Client: The target is a DUF3775 domain-containing protein from Alphaproteobacteria, possibly just one domain of it, and the binder is a 72-residue minibinder.

Target sequence: MLEISPEKIAHVVIRAREYDSGVNAWAHSGHRKGHGTQTELAEFIASLNEDEQASLVAVMWIGRDTFGPEDLDEAIETAKAERSSPTEDYLMGEPQLADYLEAGMEALGISPEEVEDELQRPV

Starting binder: PREPIRRFHNQLRAYDRYYYEQFIGNNPGRYGPEDYGAAFLRWAANSPDFQRRRAEARARAERRLEAALAAQ

Predicted structure:
């Protein structure tokens, strides 16, 4: 069962697209991040609880076609049980993070466009 | 019959990809880019706790495959 709100997933998508332009040198994930605007996204992901972080990883995996959407619970459990590095470091090392999260949301029946539009709607 | 079996193999590759990506992140700058694969394999071969956890994860995937095939 998905333990993160779609709005939080969309928040990550929006921020990842804002700083990800031109970045692909970190595909190895061998470098620790620590850069200014990336720090804000990393802090947001780090502030999520363990269940929310595992859900975020699982959505990315589903969008990457690593798991099918019917395997969501296994993907979440794997992300929790087998985690050995900070989730923000793992996710932000993926250059296609935003695309995979959107694809994963769509596979789970969540419209990324609708959720993203609501986050950007004027108050 | 093809979708559950292909999904199972994808899951096994996903586990190993996740373990490797985390090994890289836990060892930043420690090896040249082309050496991380060999370093990971050496670490894995000498990590009984990791070997047990990996075997348990794969056993869970096998049970799910069996259940999916039985439901067809």
């Amino acid at each position: 069962m998905l333990e993160i709100s779609p709005e939080k997933i969309a928040h990550v998508v929006i921020r990842a697209r804002e700083y990800d332009s031109g970045v692909n040198a970190w595909a190895h994930s061998g470098h620790r991040k620590g850069h200014g605007t990336q720090t804000e996204l990393a802090e947001f992901i780090a502030s999520l609880n363990e269940d929310e972080q595992a859900s975020l990883v699982a959505v990315m995996w589903i969008g990457r076609d690593t798991f099918g959407p019917e395997d969501l619970d296994e993907a979440i459990e794997t992300a929790k049980a087998e985690r050995s590095s900070p989730t923000e470091d793992y996710l932000m090392g993926e250059p296609q993070l935003a695309d995979y999260l959107e694809a994963g949301m769509e596979a789970l029946g969540i419209s990324p466009e609708e959720v993203e539009d609501e986050l950007q709607r004027p108050v | 019959p093809r979708e559950p079996i292909r999904r199972f193999h994808n899951q096994l590759r996903a586990y190993d990809r996740y373990y490797y990506e985390q090994f890289i992140g836990n060892n930043p700058g420690r090896y040249g880019p082309e050496d991380y694969g060999a370093a990971f394999l050496r670490w894995a071969a000498n990590s009984p706790d990791f070997q047990r956890r990996r075997a348990e994860a794969r056993a869970r995937a096998e049970r799910r495959l069996e259940a999916a095939l039985a439901a067809q």

What does the site look like?

Consultant: It is largely acidic. The target's E70, D71, E74 and E82 accompany the aromatic W61, F67 and Y90, a basic R64, and a loop from R83 to P86. The binder meets it mainly with helix 1, supported by helix 3. All structures here are computed, as is every judgment of how a swap affects binding; nothing is measured. Each variant is compared with the parent sequence, meaning the best design up to that point.

Client: What does N10R do in helix 1?

Consultant: It is predicted to strengthen binding greatly. The asparagine only grazes target T66, whereas arginine lies against target F67 and forms salt bridges with D71 and E74. A long, positive side chain probably suits this acidic patch. Nearby, binder R7 and Q11 gain polar contacts with target E74, while Q11 gives up its hydrogen bond to D71. N10R joins the parent sequence.

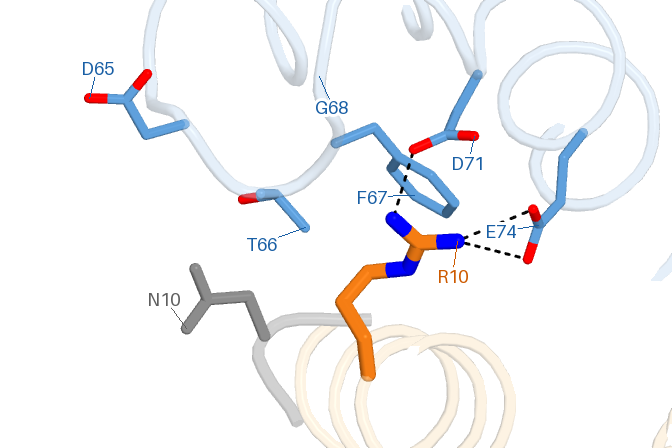
N10R beside target F67, D71 and E74, with the old side chain gray, the new one orange and target residues blue. In every panel, a dashed line is a polar contact in that particular model; the discussion ignores those that don't recur across predictions.

Client: How about Y15F/Y18M?

Consultant: The predicted effect is negative. Binder Y18 nestles among target W61, A79, E82, R83 and Y90 and hydrogen-bonds to the A79 backbone. The variant docks differently, with methionine against target W61, T66, F67 and T78, while F15 loses the tyrosine's contacts with target T78 and E82. Losing Y18's ring and hydroxyl may unseat the helix, but the swaps cannot be judged separately here.

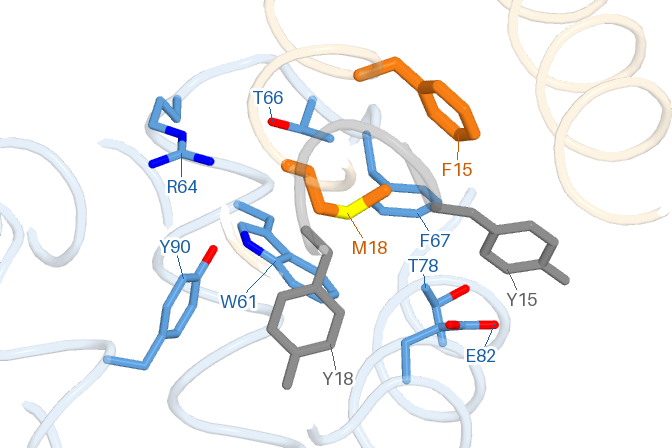
Y15F/Y18M with target residues including W61, F67, T78, E82 and Y90.

Client: And Q22N/I24A?

Consultant: This is expected to be a much weaker binder, with no reliable placement on the target. Binder Q22 hydrogen-bonds to the backbone of target E82, S84 and S85, and to the serine side chains. Asparagine keeps the amide but may be too short to reach them. Binder I24 has no consistent target contact, though its replacement could also contribute.

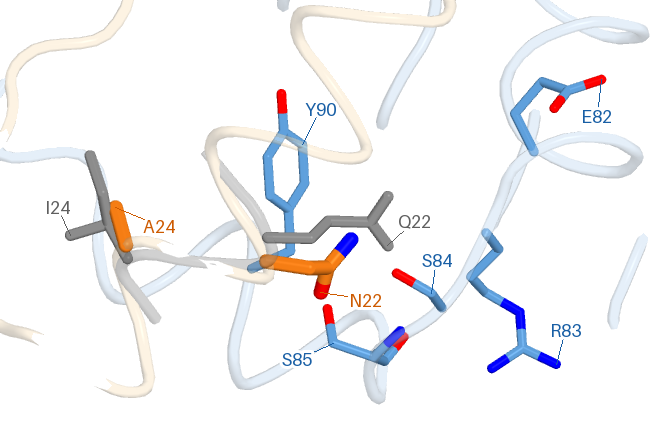
Q22N/I24A overlaid on the parent pose, near target E82, R83, S84, S85 and Y90.

Client: What happens with E21S?

Consultant: It is predicted to be strongly deleterious. Binder E21 forms a salt bridge with target R64 and both hydrogen-bonds to and rests against target Y90. With serine, no dependable docking emerges. It presumably lacks the reach and negative charge to link those partners.

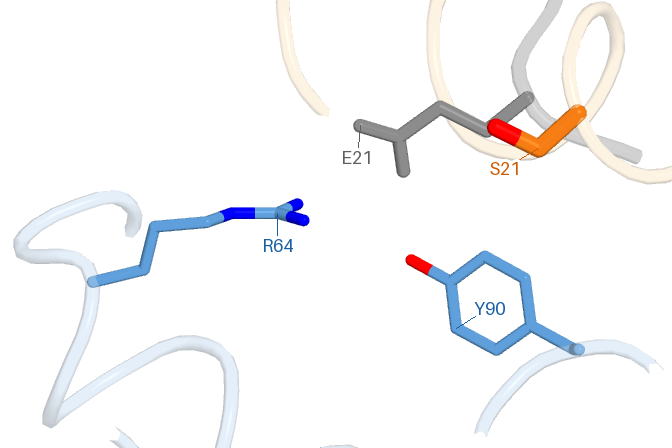
E21S with target R64 and Y90.

Client: In helix 3, what about R53K?

Consultant: It is expected to reduce affinity sharply, and the bound arrangement becomes uncertain. Binder R53 pairs with target E82 in the starting design but only brushes it in the current parent sequence. Lysine also keeps the charge, so the contacts do not explain a loss this large.

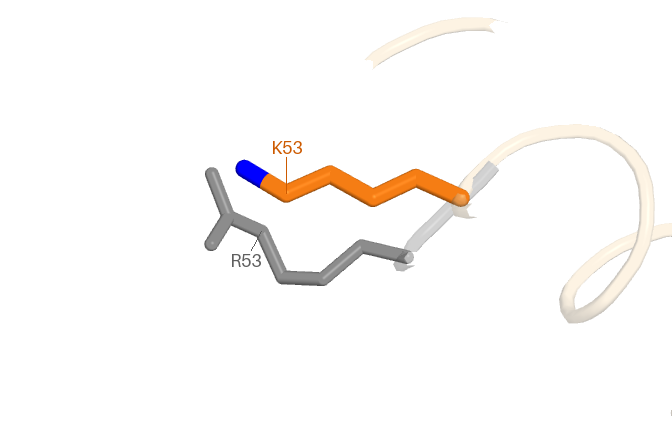
R53K, with no target residue near enough to be drawn.

Client: And the same swap further along, R60K?

Consultant: That is predicted to be neutral. The arginine's salt bridge to target E82 gives way to glancing contact with E74 and E77, and binder R7 and Q11 lose their polar links to target E74. These interactions appear dispensable. The parent sequence keeps R60.

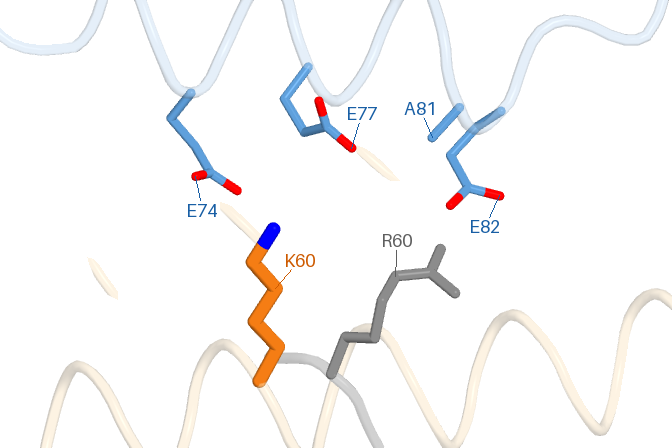
R60K with target E74, E77, A81 and E82.

Client: Back in helix 1, how does R17Y fare?

Consultant: It is predicted to weaken binding considerably. Binder R17 lies against target R64 despite their shared positive charge, while tyrosine finds no lasting partner. Other contacts rearrange too, with binder Q22 no longer packing against target S85. The arginine's packing may outweigh the repulsion, so a like-charge pair is not automatically worth removing.

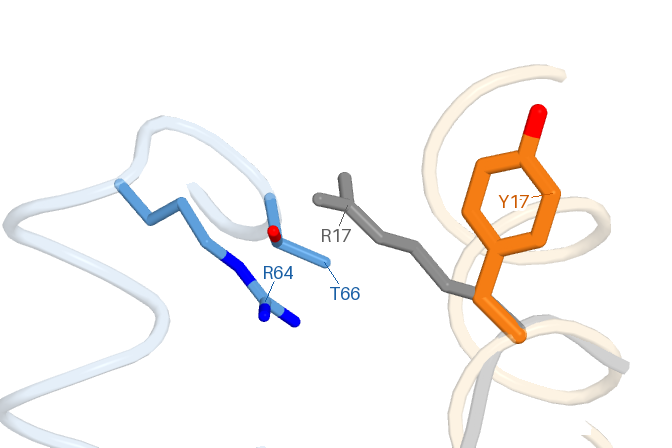
R17Y with target R64 and T66.

Client: What is the prediction for Q22I?

Consultant: The predicted effect is strongly negative, and no convincing complex forms in the model. Isoleucine's branched, nonpolar side chain cannot reproduce glutamine's hydrogen bonds to target E82, S84 and S85. This swap isolates binder position 22 and supports the idea that the loop needs a polar partner there.

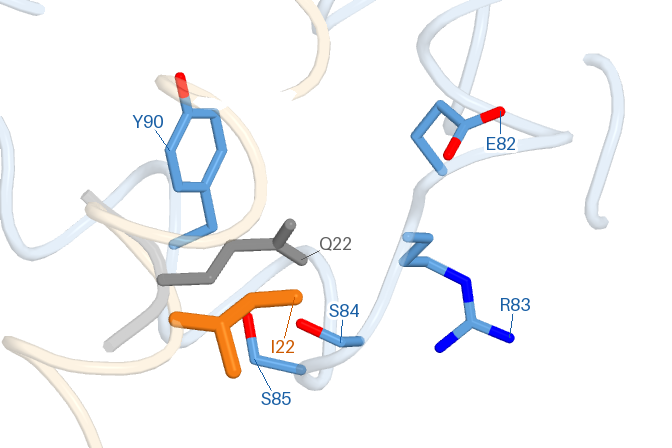
Q22I superimposed on the parent pose, beside target E82, R83, S84, S85 and Y90.

Client: What about A57Y in helix 3?

Consultant: It is expected to enhance affinity. Alanine scarcely reaches target E82, but tyrosine settles against target E74 and T78 and hydrogen-bonds to E74. The larger side chain seems to span a gap between helix 3 and the target. The gain comes even though binder R60 loses its salt bridge to target E82, and binder R7 and Q11 their links to E74. A57Y is carried forward with N10R.

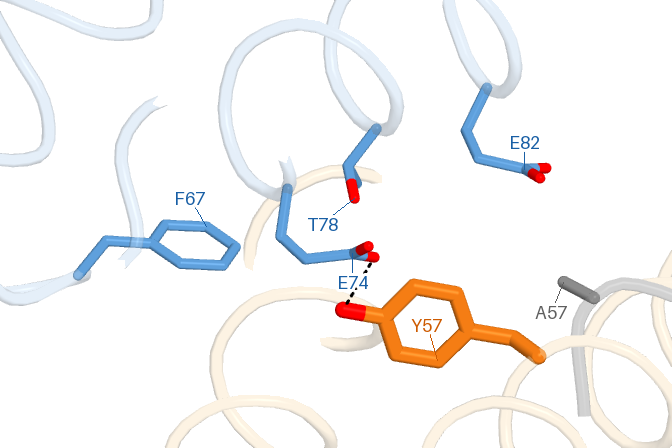
A57Y with target F67, E74, T78 and E82.

Client: How does Y15F/G25V compare?

Consultant: The pair is predicted to be beneficial. F15 stays against target E82 without the tyrosine's hydrogen bond, and V25 reaches target D89, where glycine made no regular contact. Binder Y57 loses its hydrogen bond to target E74. Valine may help by extending the packed surface and replacing a flexible glycine within a helix, but neither swap is tested alone. Since Y15F is acceptable here, Y18M looks the likelier problem in the earlier pair. Both Y15F and G25V enter the parent sequence.

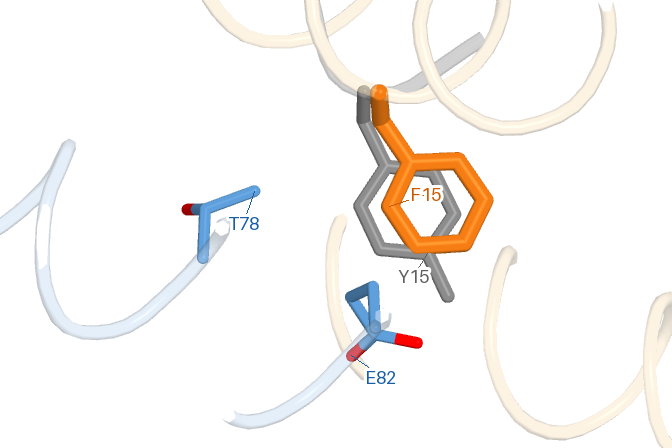
Y15F with target T78 and E82.

Client: What comes of A14Y/R64Y?

Consultant: This variant is expected to be a far weaker binder. Binder A14 sits against target F67; tyrosine keeps that contact and adds a hydrogen bond to the T66 backbone. However, binder R10 loses its hold on target T66, F67 and E70, perhaps through crowding. In helix 3, replacing the binder's R64 removes its contact with target E74. Either swap could be responsible.

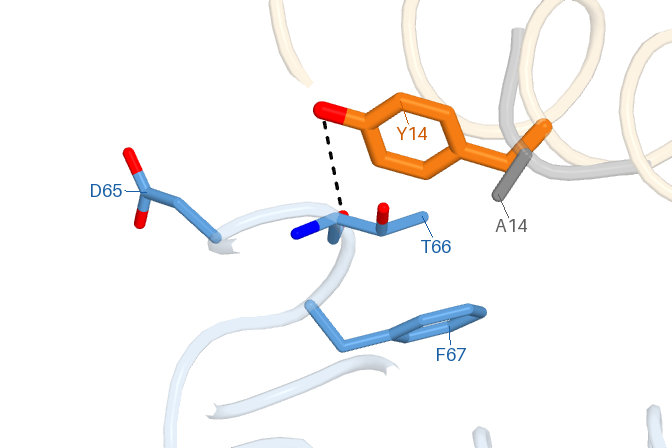
A14Y with target D65, T66 and F67.

Client: And A14H/N26S?

Consultant: It is predicted to be highly deleterious. Histidine contacts target W61 as well as F67 and hydrogen-bonds to E82, but binder Y18 loses target T78 and A79, including its backbone hydrogen bond there, and bonds to the E82 backbone instead. Serine drops the hydrogen bond from binder N26 to the target's S84 backbone. Bulk at position 14 may displace Y18, although the pairing leaves the cause open.

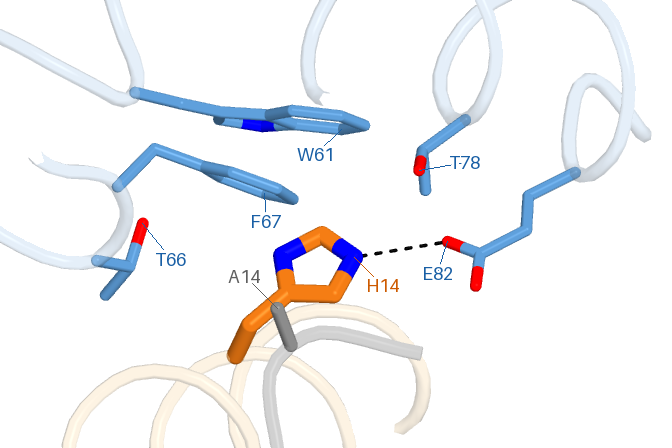
A14H with target W61, T66, F67, T78 and E82.

Client: What does V25H/N26T do?

Consultant: It is expected to reduce affinity greatly. Neither new residue engages the target consistently, so the contacts with target D89 and the S84 backbone disappear. The binder also shifts, separating its R7 from target D71 and its R10 from target F67 and E70. Changes at this end of helix 1 can apparently disturb the other end.

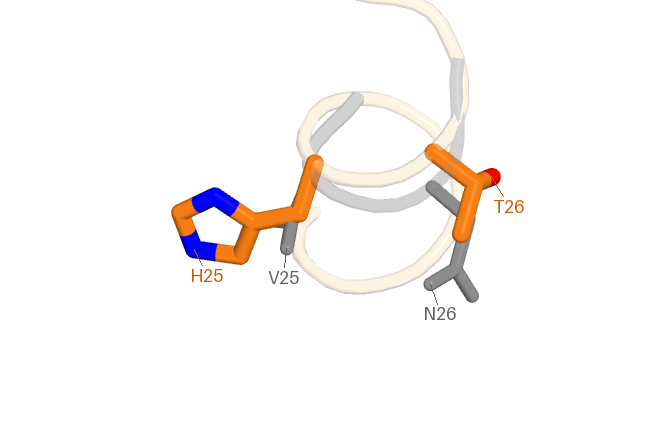
V25H/N26T with the parent binder overlaid on the new pose and no target residue near enough to be drawn.

Client: What about N26L alone?

Consultant: The predicted effect is neutral. Leucine trades the hydrogen bond to the target's S84 backbone for packing against S85. That bond is thus replaceable, and its loss alone probably does not account for the previous two results. The parent sequence retains N26.

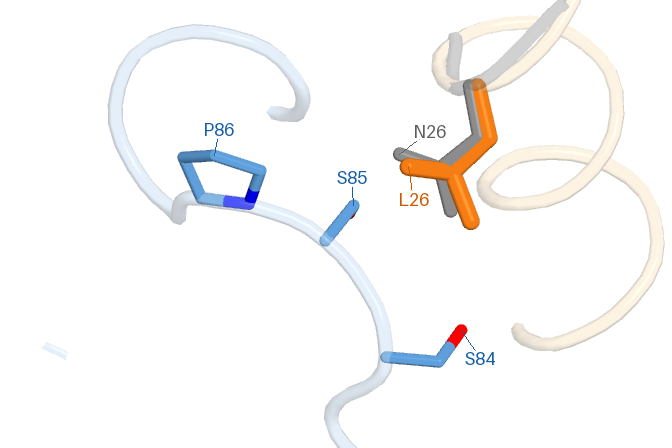
N26L with target S84, S85 and P86.

Client: And E3Q, near the binder's N-terminus?

Consultant: It is expected to leave affinity about the same. Binder E3 lies near the similarly negative target E70. Glutamine removes that pairing but makes no stable contact of its own. Any repulsion at this edge of the interface is probably small, and E3 stays.

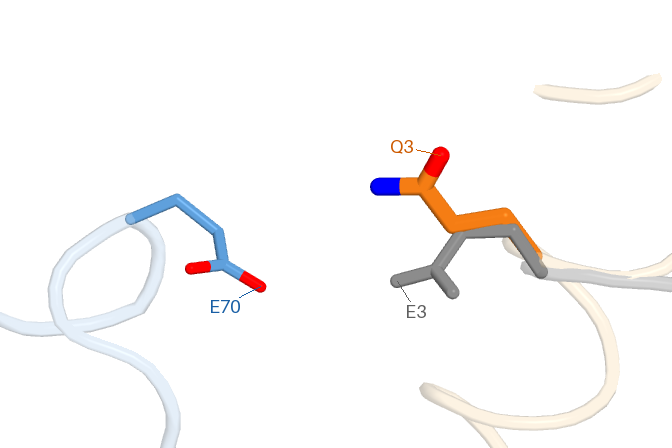
E3Q with target E70.

Client: How does R53I/Y57F fare?

Consultant: It is predicted to weaken binding. In the current parent sequence, R53 forms a salt bridge with target E82 and a hydrogen bond to the A81 backbone, while Y57 rests on and hydrogen-bonds to target T78. Isoleucine and phenylalanine cannot make those bonds and merely skim the surface. Binder Y18 also loses target T78, and binder R64 loses target E74. Helix 3 seems to benefit from these polar groups, though their separate shares are unknown.

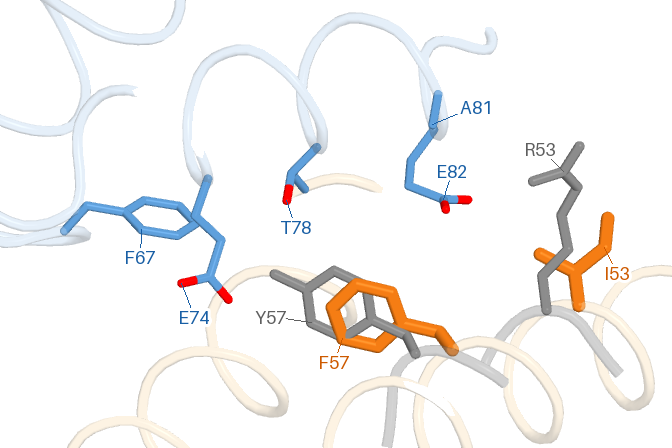
R53I/Y57F with target F67, E74, T78, A81 and E82.

Client: What is the effect of Q11V?

Consultant: It is predicted to be neutral. Glutamine is only in light contact with target F67, D71 and E74, while valine fits more closely against F67 and E74. The added packing brings no clear advantage, which suggests a tolerant position. Q11 is kept.

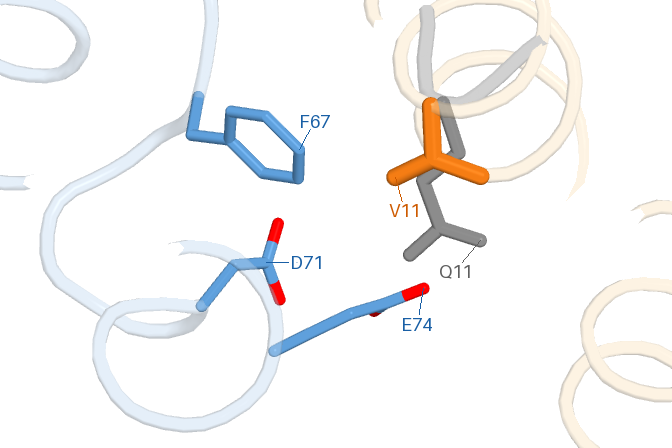
Q11V with target F67, D71 and E74.

Client: And R7G/A14T?

Consultant: This is expected to be a weaker binder. Glycine removes the salt bridge to target D71 and may loosen the helix. Threonine keeps alanine's contact with target F67 and adds W61 and a hydrogen bond to the T66 backbone, yet binder R10 comes off target F67 and binder Y18 off target T78. New salt bridges elsewhere evidently do not compensate. Crowding at position 14 is again plausible, but cannot be separated from R7G.

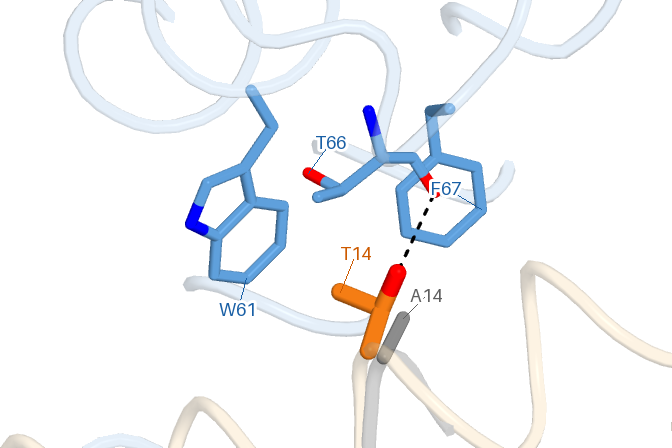
A14T with target W61, T66 and F67.

Client: What about R10Y/E21R?

Consultant: The predicted effect is severely negative, leaving no trustworthy bound structure. Tyrosine lacks the charge that pairs binder R10 with target E70 and D71. Arginine at position 21 puts a positive charge where glutamate paired with target R64. Both swaps plausibly spoil the charge match, in unknown proportions.

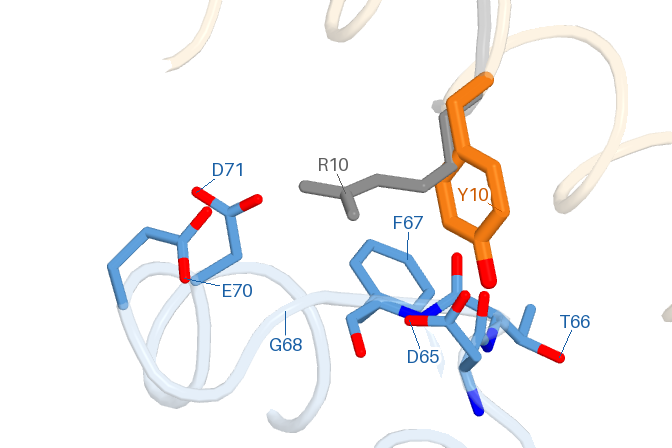
R10Y overlaid on the parent pose, near target T66, F67, E70 and D71.

Client: Which design comes out best overall?

Consultant: The one carrying N10R/Y15F/G25V/A57Y. It is expected to be a much stronger binder than the starting design, and its interface is modelled with confidence.

Final sequence: PREPIRRFHRQLRAFDRYYYEQFIVNNPGRYGPEDYGAAFLRWAANSPDFQRRRAEYRARAERRLEAALAAQ

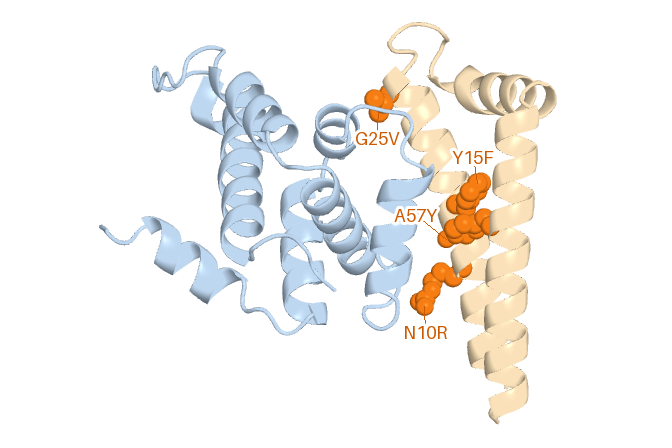
The whole final complex, with the target pale blue, the binder pale orange and the side chains that differ from the start as orange spheres.

Client: So what does this target want from a binder?

Consultant: The predictions favor a helix 1 with arginine at position 10 facing the target's acidic E70 and D71, glutamate at 21 for target R64 and Y90, and glutamine at 22 to hydrogen-bond with the loop around target S84. They also favor keeping binder R17 and, in helix 3, R53, although the contacts explain those preferences less well. Tyrosine at binder position 57 adds support against target T78.

On the less direct evidence of paired swaps, they favor tyrosine at binder position 18 among target W61, A79 and Y90, phenylalanine at 15 with valine at 25, and a small alanine at 14. Binder positions 3, 11, 26 and 60 each tolerate the single swap tried there. The predictions argue against stripping polar groups from positions 21 and 22, assuming that lysine can always stand in for arginine, or adding bulk at 14, where new contacts come with losses for binder R10 or Y18.